Q: Which surface of McrC, a subunit of a 5-methylcytosine-specific restriction enzyme from Edwardsiella, does this 67-residue minibinder cover?

Target: MKGDNRAFSLLFPMEKVFEHYVAKTLREQYAPQVAVHAQVQSKSLVTHADAQWFRLKPDMVMIQGKQVIAVLDTKWKLLDPTLANGADKYALQQSDFYQMFAYGHHYFDQQITVREMFLVYPAHANFTAPIAQHFAFPTPGKPPLRLWVVPFVIDKVNPRLALPEASQLYQACAAAGAVSLSVSG

Starting binder: SEERLRRTREMIELYKMSVAMLKAVLADVEERGGTYKKGENKGLSAAWLRNVIDVLEDLIAELEGQL

Here is the predicted structure of the unmutated complex.
């Protein structure tokens, strides 16, 4: 019991490895139509005496037409989507939601009305499709920030981010993927 | 560049550490009948672990070829 749970949960090098793998794969599949910028740190949480403090560092942002269309963070953890209740909350971590909230308020251009963020977890037998409903962060005076929880399929042949069809990113990636297949194909 | 090569070597080391750790988990799950039956990792299988290890070993080879 102790060894199996701790070994998987305490593999902190895997967090960096997974982040790198996801960014590399998405860039290969969707650039240049949808650009993938990893390890972004251009925004800060606060200003103090005209200085910017506490840089906000999402794992990656995805850009179409010079605009950020998605902010993504990867997590090396196996989710169980059957834990869909108020007590378990899919075993999601509240601190991750605070972090995504901060990213969402800082990384989208002012004119963007649909602002979507993604928590990306490795796919496995019990988590192969995105959680069907997004989480909403209320934002007075603007449409809420939308957070999707999505699996990434780790595979030698067909690695992919399993996006909800209702997301804007799904449409952008589908269009970009069609162009890439056409050129190589 | 020197910085690119350094970062590539760092990523190779992280991938190799990760493979070693996953192989230990694989050995444990195989002793338990090939799938964890309970706990935070319930449903994690030897087949899934072998697939991830295989992917990472290919990535290590790719990165080593960039040196």
């Amino acid at each position: 019991m102790k060894g199996d749970n701790r070994a998987f949960s305490l593999l902190f090098p895997m967090e960096k490895v997974f982040e790198h793998y996801v960014a590399k794969t998405l860039r290969e599949q969707y650039a240049p139509q949808v650009a993938v910028h990893a390890q972004v740190q251009s925004k800060s949480l606060v200003t103090h005496a005209d200085a910017q403090w506490f840089r906000l560092k999402p794992d990656m942002v995805m850009i179409q037409g010079k605009q950020v269309i998605a902010v993504l963070d990867t997590k090396w953890k196996l989710l169980d989507p059957t834990l869909a209740n108020g007590a378990d909350k899919y075993a999601l971590q509240q601190s991750d939601f605070y972090q995504m909230f901060a990213y969402g308020h800082h990384y989208f251009d002012q004119q963007i009305t649909v602002r979507e963020m993604f928590l990306v977890y490795p796919a496995h037998a019990n988590f192969t499709a995105p959680i069907a409903q997004h989480f909403a962060f209320p934002t007075p005076g603007k449409p809420p920030l939308r957070l999707w929880v999505v699996p990434f399929v780790i595979d030698k042949v067909n690695p992919r981010l399993a996006l909800p069809e209702a997301s804007q990113l799904y449409q952008a990636c589908a269009a970009a993927g069609a162009v890439s297949l056409s050129v190589s194909g | 560049s020197e910085e690119r090569l350094r970062r590539t070597r760092e990523m190779i080391e992280l991938y190799k550490m990760s493979v070693a750790m996953l192989k230990a988990v694989l050995a444990d799950v195989e002793e338990r009948g090939g799938t964890y039956k309970k706990g935070e990792n319930k449903g994690l299988s030897a087949a899934w672990l072998r697939n991830v290890i295989d992917v990472l070993e290919d990535l290590i080879a790719e990165l080593e070829g960039q040196l």

A: Its two helices and connecting loop cover the target's helical stretch from Pro13 to Lys24, plus target loops around Trp76, His124 and Ile154. All structures and binding effects here are computed, and none is experimentally tested. Every edit is to the binder, and each mutant is compared with the baseline, the best design so far.

Q: Leu14 rests against target Pro13 and Lys16, while loop residue Glu40 has no stable contact. Could Leu14→Asp with Glu40→Asn boost binding?

A: Yes, predicted binding rises greatly, and this becomes the baseline. Asp14 only grazes target Pro13, Lys16 and Val17, and Asn40 has no lasting partner. An acid may suit the nearby lysine, but neither edit is isolated.

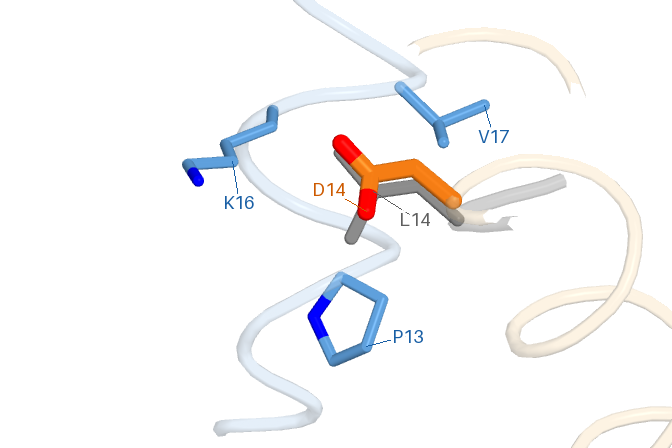
Leu14→Asp, with the old side chain gray, the new one orange, and target Pro13, Lys16 and Val17 blue. Here and below, any dashes link polar atoms that lie close in one sampled model; the description keeps to bonds found in a majority of the models.

Q: Tyr15, in the first helix, touches target Val17 and hydrogen-bonds to target His20. What happens with Tyr15→Ala?

A: Modeled binding improves, so the edit stays. Ala15 still touches Val17, while binder Leu59 shifts from target Tyr21 to His20. Removing the ring may let the helices settle better, despite some lost contacts.

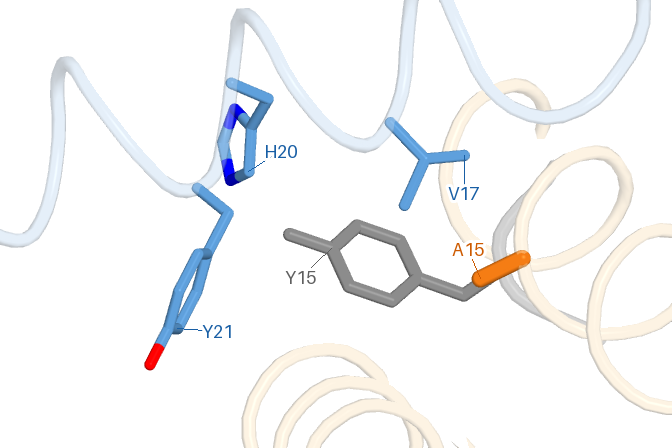
Tyr15→Ala beside target Val17, His20 and Tyr21.

Q: First-helix Arg32 brushes target Met1, and loop residue Tyr36 has no regular target partner. Does Arg32→Glu with Tyr36→Asp damage the interface?

A: Yes, binding is predicted to suffer badly. Neither new residue engages the target, so the contacts leave this unexplained.

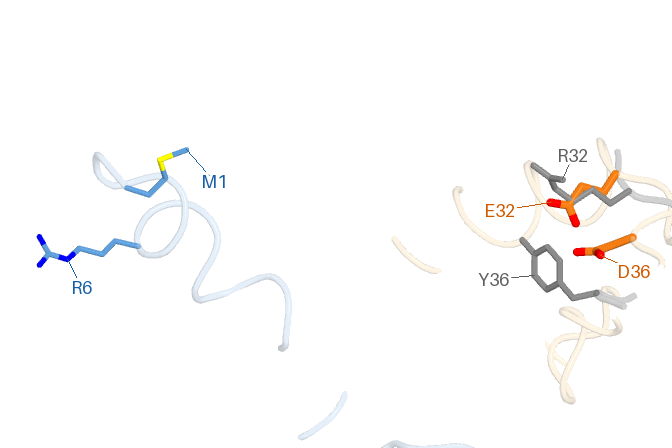
Arg32→Glu and Tyr36→Asp with target Met1 and Arg6.

Q: In the first helix, Arg7 makes no lasting target contact and Ser18 lies against target Met14. Does the Arg7→Ser, Ser18→Met mutant hold on more tightly?

A: Seemingly not; its modeled grip loosens sharply. Met18 reaches target Met14, Val17 and Trp76, but binder Leu56 loses Met14. The longer side chain may crowd the interface, though two edits are involved.

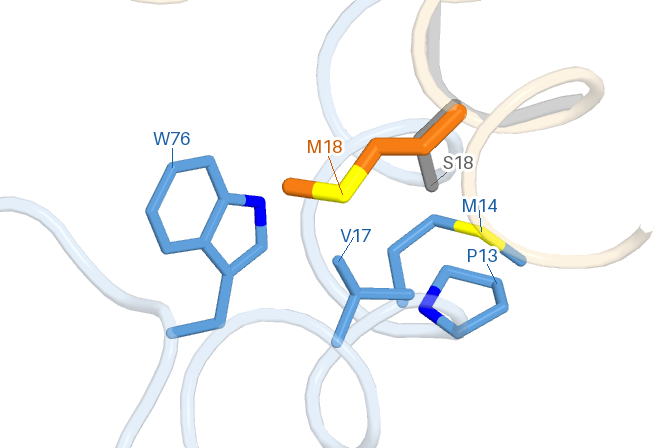
Ser18→Met among target Pro13, Met14, Val17 and Trp76.

Q: First-helix Leu22 currently lacks a firm contact, while second-helix Leu56 meets target Met14. Could Leu22→Val with Leu56→Gln strengthen binding?

A: No, predicted binding drops steeply, and the binder cannot be placed reliably. Burying a polar glutamine could be costly, but the valine may also contribute.

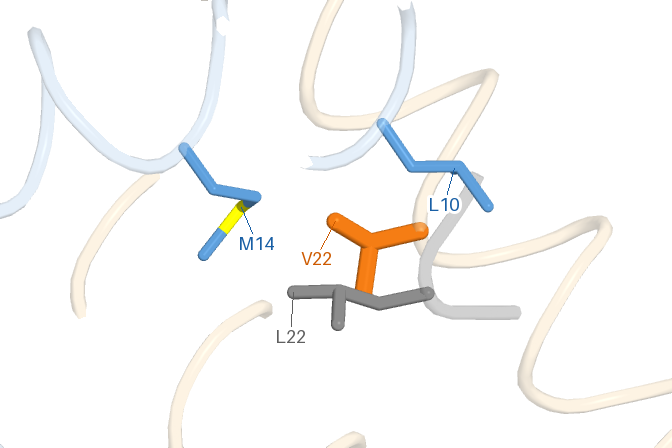
Leu22→Val with target Leu10 and Met14.

Q: What happens if we go with Arg7→Thr, where the arginine has no stable target partner?

A: Predicted binding is roughly unchanged. Threonine finds no partner either, which probably explains it.

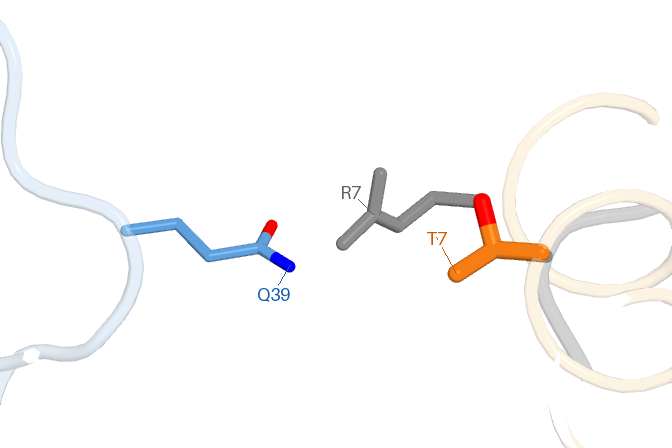
Arg7→Thr with target Gln39.

Q: Second-helix Val55 nestles among target Tyr21, Ile154, Asp155 and Lys156. Does Val55→Ala, together with Leu22→Lys at that unengaged position, harm the interface?

A: Yes, the expected loss is large. No trustworthy arrangement emerges. Alanine may underfill the valine's site, although this pair cannot separate that from the lysine's effect.

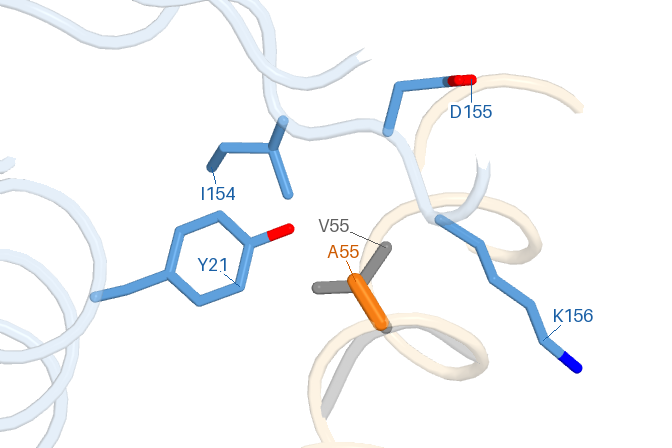
Val55→Ala among target Tyr21, Ile154, Asp155 and Lys156.

Q: Does Arg7→Glu, reversing the charge of that unpartnered arginine, give a tighter hold?

A: Seemingly not; the computed grip stays similar. Glu7 forms no lasting contact, so charge here appears unimportant.

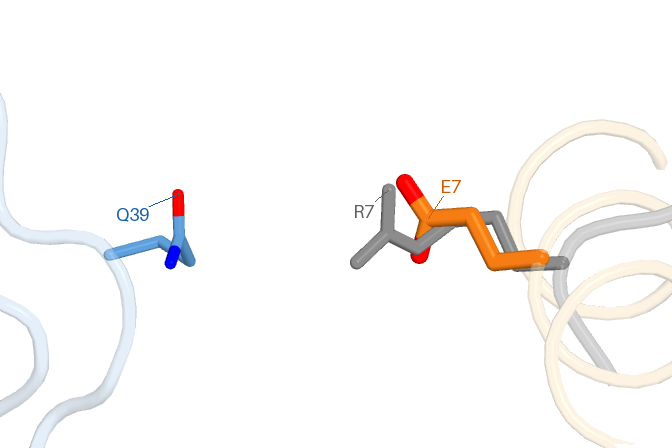
Arg7→Glu with target Gln39.

Q: Could Val55→Phe, enlarging the side chain between target Tyr21 and the Ile154 loop, boost binding?

A: No, it is predicted to reduce binding severely, leaving no dependable placement. The site probably fits a compact valine but lacks room for a ring.

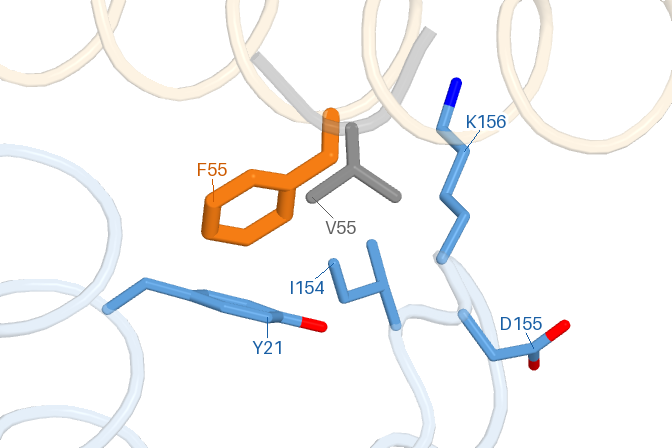
Val55→Phe among target Tyr21, Ile154, Asp155 and Lys156.

Q: What happens with Arg7→Ser alone, at that same noncontacting position?

A: Very little, by prediction, and Ser7 stays unengaged. This points to Ser18→Met as the likely cause of the earlier pair's large loss.

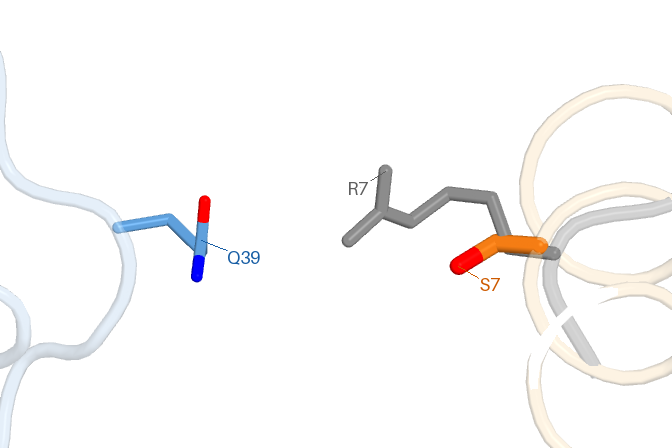
Arg7→Ser with target Gln39.

Q: First-helix Ala24 skims target Arg6, and second-helix Asp58 forms a salt bridge with target Lys156. Does Ala24→Ser with Asp58→Lys damage the interface?

A: No, binding is expected to hold level, and the baseline stays. Ser24 has no stable contact, while Lys58 hydrogen-bonds to the backbone of Lys156, perhaps offsetting the lost bridge.

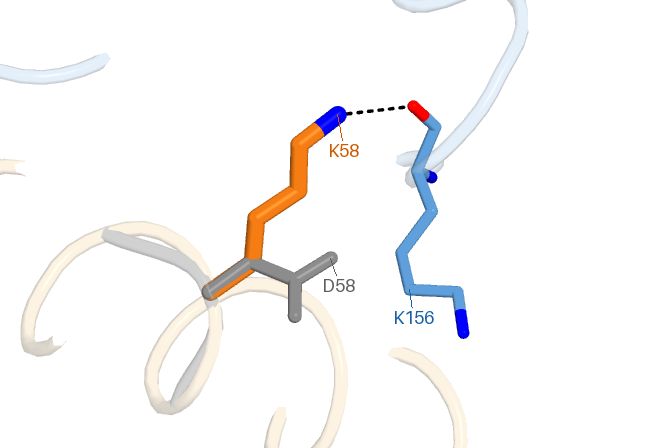
Asp58→Lys beside target Lys156.

Q: Loop residue Leu44 leans on target Leu78. Does the Leu44→Ala mutant hold on more tightly?

A: Seemingly yes; predicted binding improves, making this the baseline. Ala44 hardly reaches Leu78, but binder Asn40 now hydrogen-bonds to the backbone of target Trp76, touches target Lys77 and pairs backbone to backbone with Leu78. The smaller residue probably lets the loop approach.

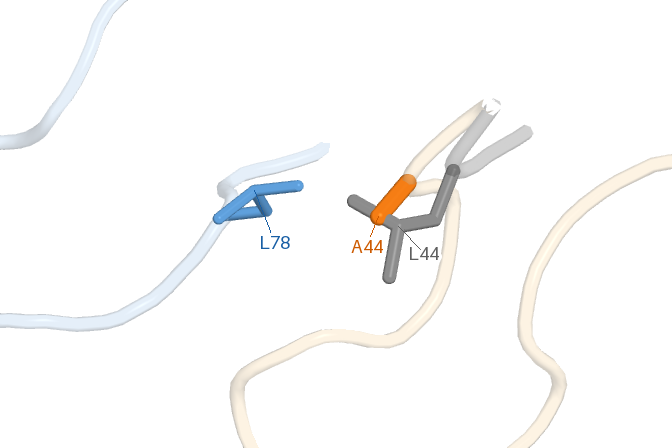
Leu44→Ala beside target Leu78.

Q: Could Asp58→Tyr, replacing the acid paired with target Lys156, improve binding?

A: No, modeled binding declines. Tyr58 lies against Lys156, and binder Asn40 loses target Lys77. Packing alone seems a poor substitute for aspartate's salt bridge or lysine's hydrogen bond.

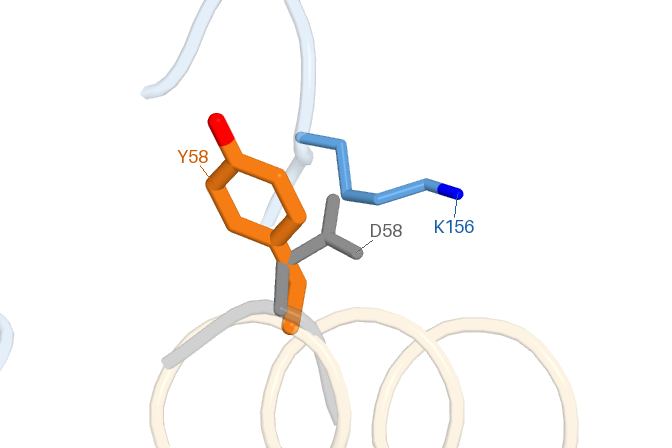
Asp58→Tyr beside target Lys156.

Q: Leu56 still touches target Met14. What happens with Leu56→Phe?

A: Computed binding is about the same, so leucine stays. Phe56 contacts target Val17 and Trp76, while binder Leu22 takes up Met14. One set of hydrophobic contacts apparently replaces another.

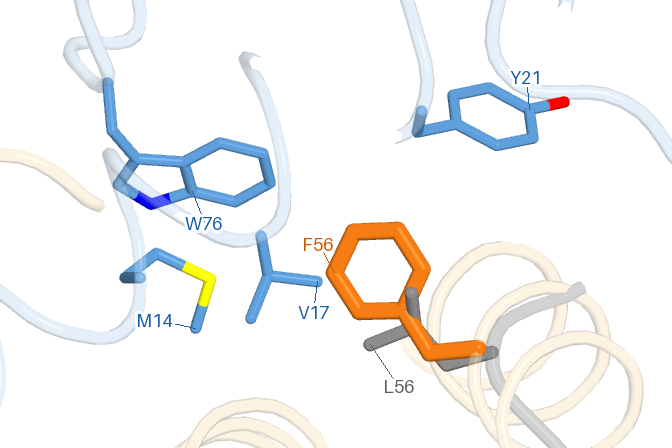
Leu56→Phe among target Met14, Val17, Tyr21 and Trp76.

Q: Asn40 lies along target Trp76, Lys77 and Leu78. Does Asn40→Leu hurt the interface?

A: Yes, predicted binding suffers. Leu40 merely brushes Leu78, and binder Asn41 loses its hydrogen bond to Trp76. Leucine's side chain cannot hydrogen-bond, which probably unsettles the loop.

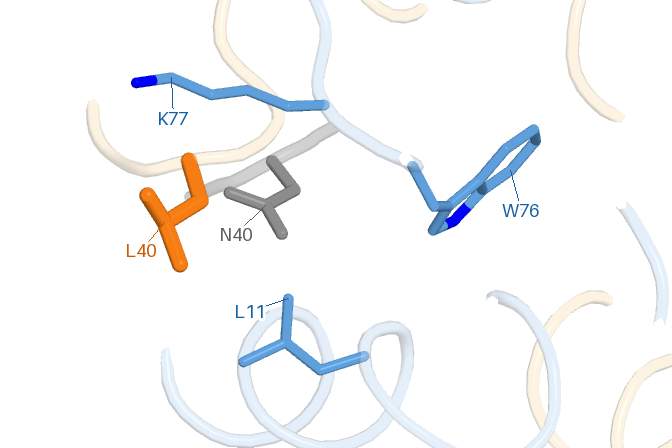
Asn40→Leu with target Leu11, Trp76 and Lys77.

Q: Asp14 now rests on target Pro13, and second-helix Asp54 grazes target Lys156. Does Asp14→Met with Asp54→Ser tighten the grip?

A: Seemingly not; the modeled grip is far looser. The new methionine meets target Lys16, and Ser54 hydrogen-bonds to Lys156. Those contacts don't explain the loss. It fits a preference for aspartate over hydrophobic residues at binder position 14, though that position never changes alone.

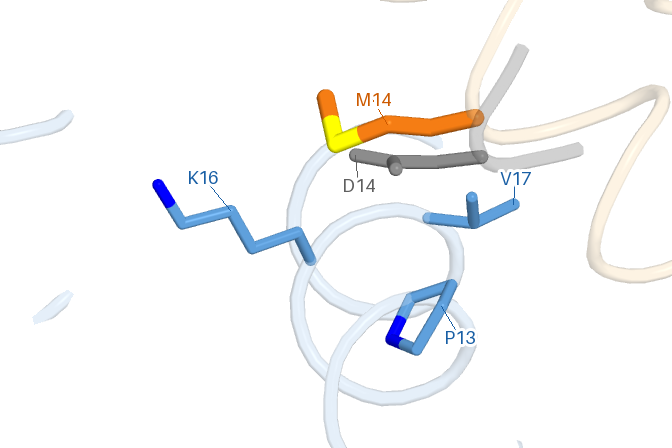
Asp14→Met beside target Pro13, Lys16 and Val17.

Q: Leu22 only just reaches target Met14. Could Leu22→Arg boost binding?

A: No, predicted binding stays level. Arg22 lies against Met14, binder Met21 meets target Pro13, and binder Glu10 and Asp14 engage target Arg6, the latter through a salt bridge. Why these add nothing is unclear. Tolerance here casts suspicion on Leu56→Gln and Val55→Ala in the earlier pairs, without proving it.

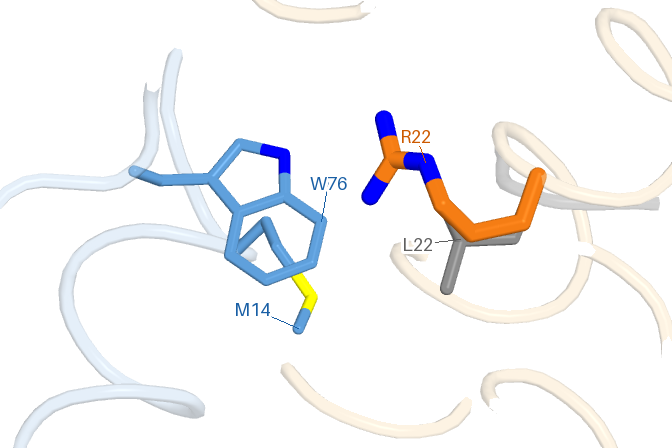
Leu22→Arg with target Met14 and Trp76.

Q: Which design ranks best overall?

A: The one carrying Leu14→Asp, Tyr15→Ala, Glu40→Asn and Leu44→Ala. Its interface is confidently modeled, and its predicted binding is far better than the starting binder's.

Its sequence: SEERLRRTREMIEDAKMSVAMLKAVLADVEERGGTYKKGNNKGASAAWLRNVIDVLEDLIAELEGQL

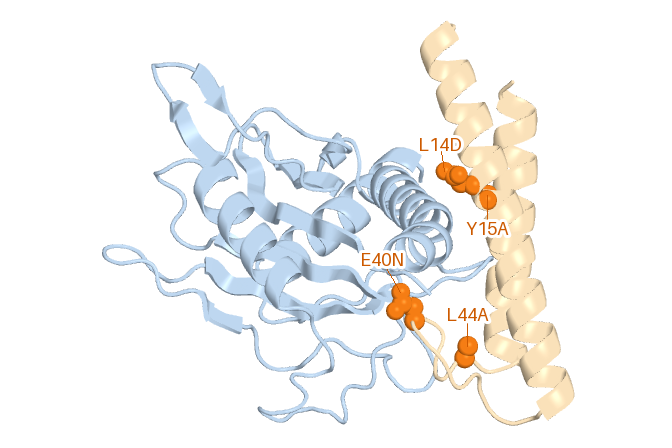
The final complex, with the target pale blue, the binder pale orange and side chains that differ from the start as orange spheres.

Q: What does this target want from a binder?

A: The predictions favor a closely fitted hydrophobic center: compact Val55 against target Tyr21 and Ile154, leucine or phenylalanine at binder position 56, and small residues at binder positions 15 and 18, facing target Val17 and Met14. Binder Trp48, never varied, spans target Trp76, Leu78 and His124.

Around that center they favor polar partners: Asn40 bonding to the target backbone, apparently helped by a small Ala44, a salt bridge or hydrogen bond from position 58 to target Lys156, and probably Asp14. Binder Asn51 and Glu62, also unvaried, pair with the target's Ile154 backbone and Lys24 respectively. Binder position 7 is permissive.

On the binder, the predictions argue against aromatic rings at 15, 55 or 58, leucine at 40, acids at 32 and 36 together, and probably a long side chain at 18.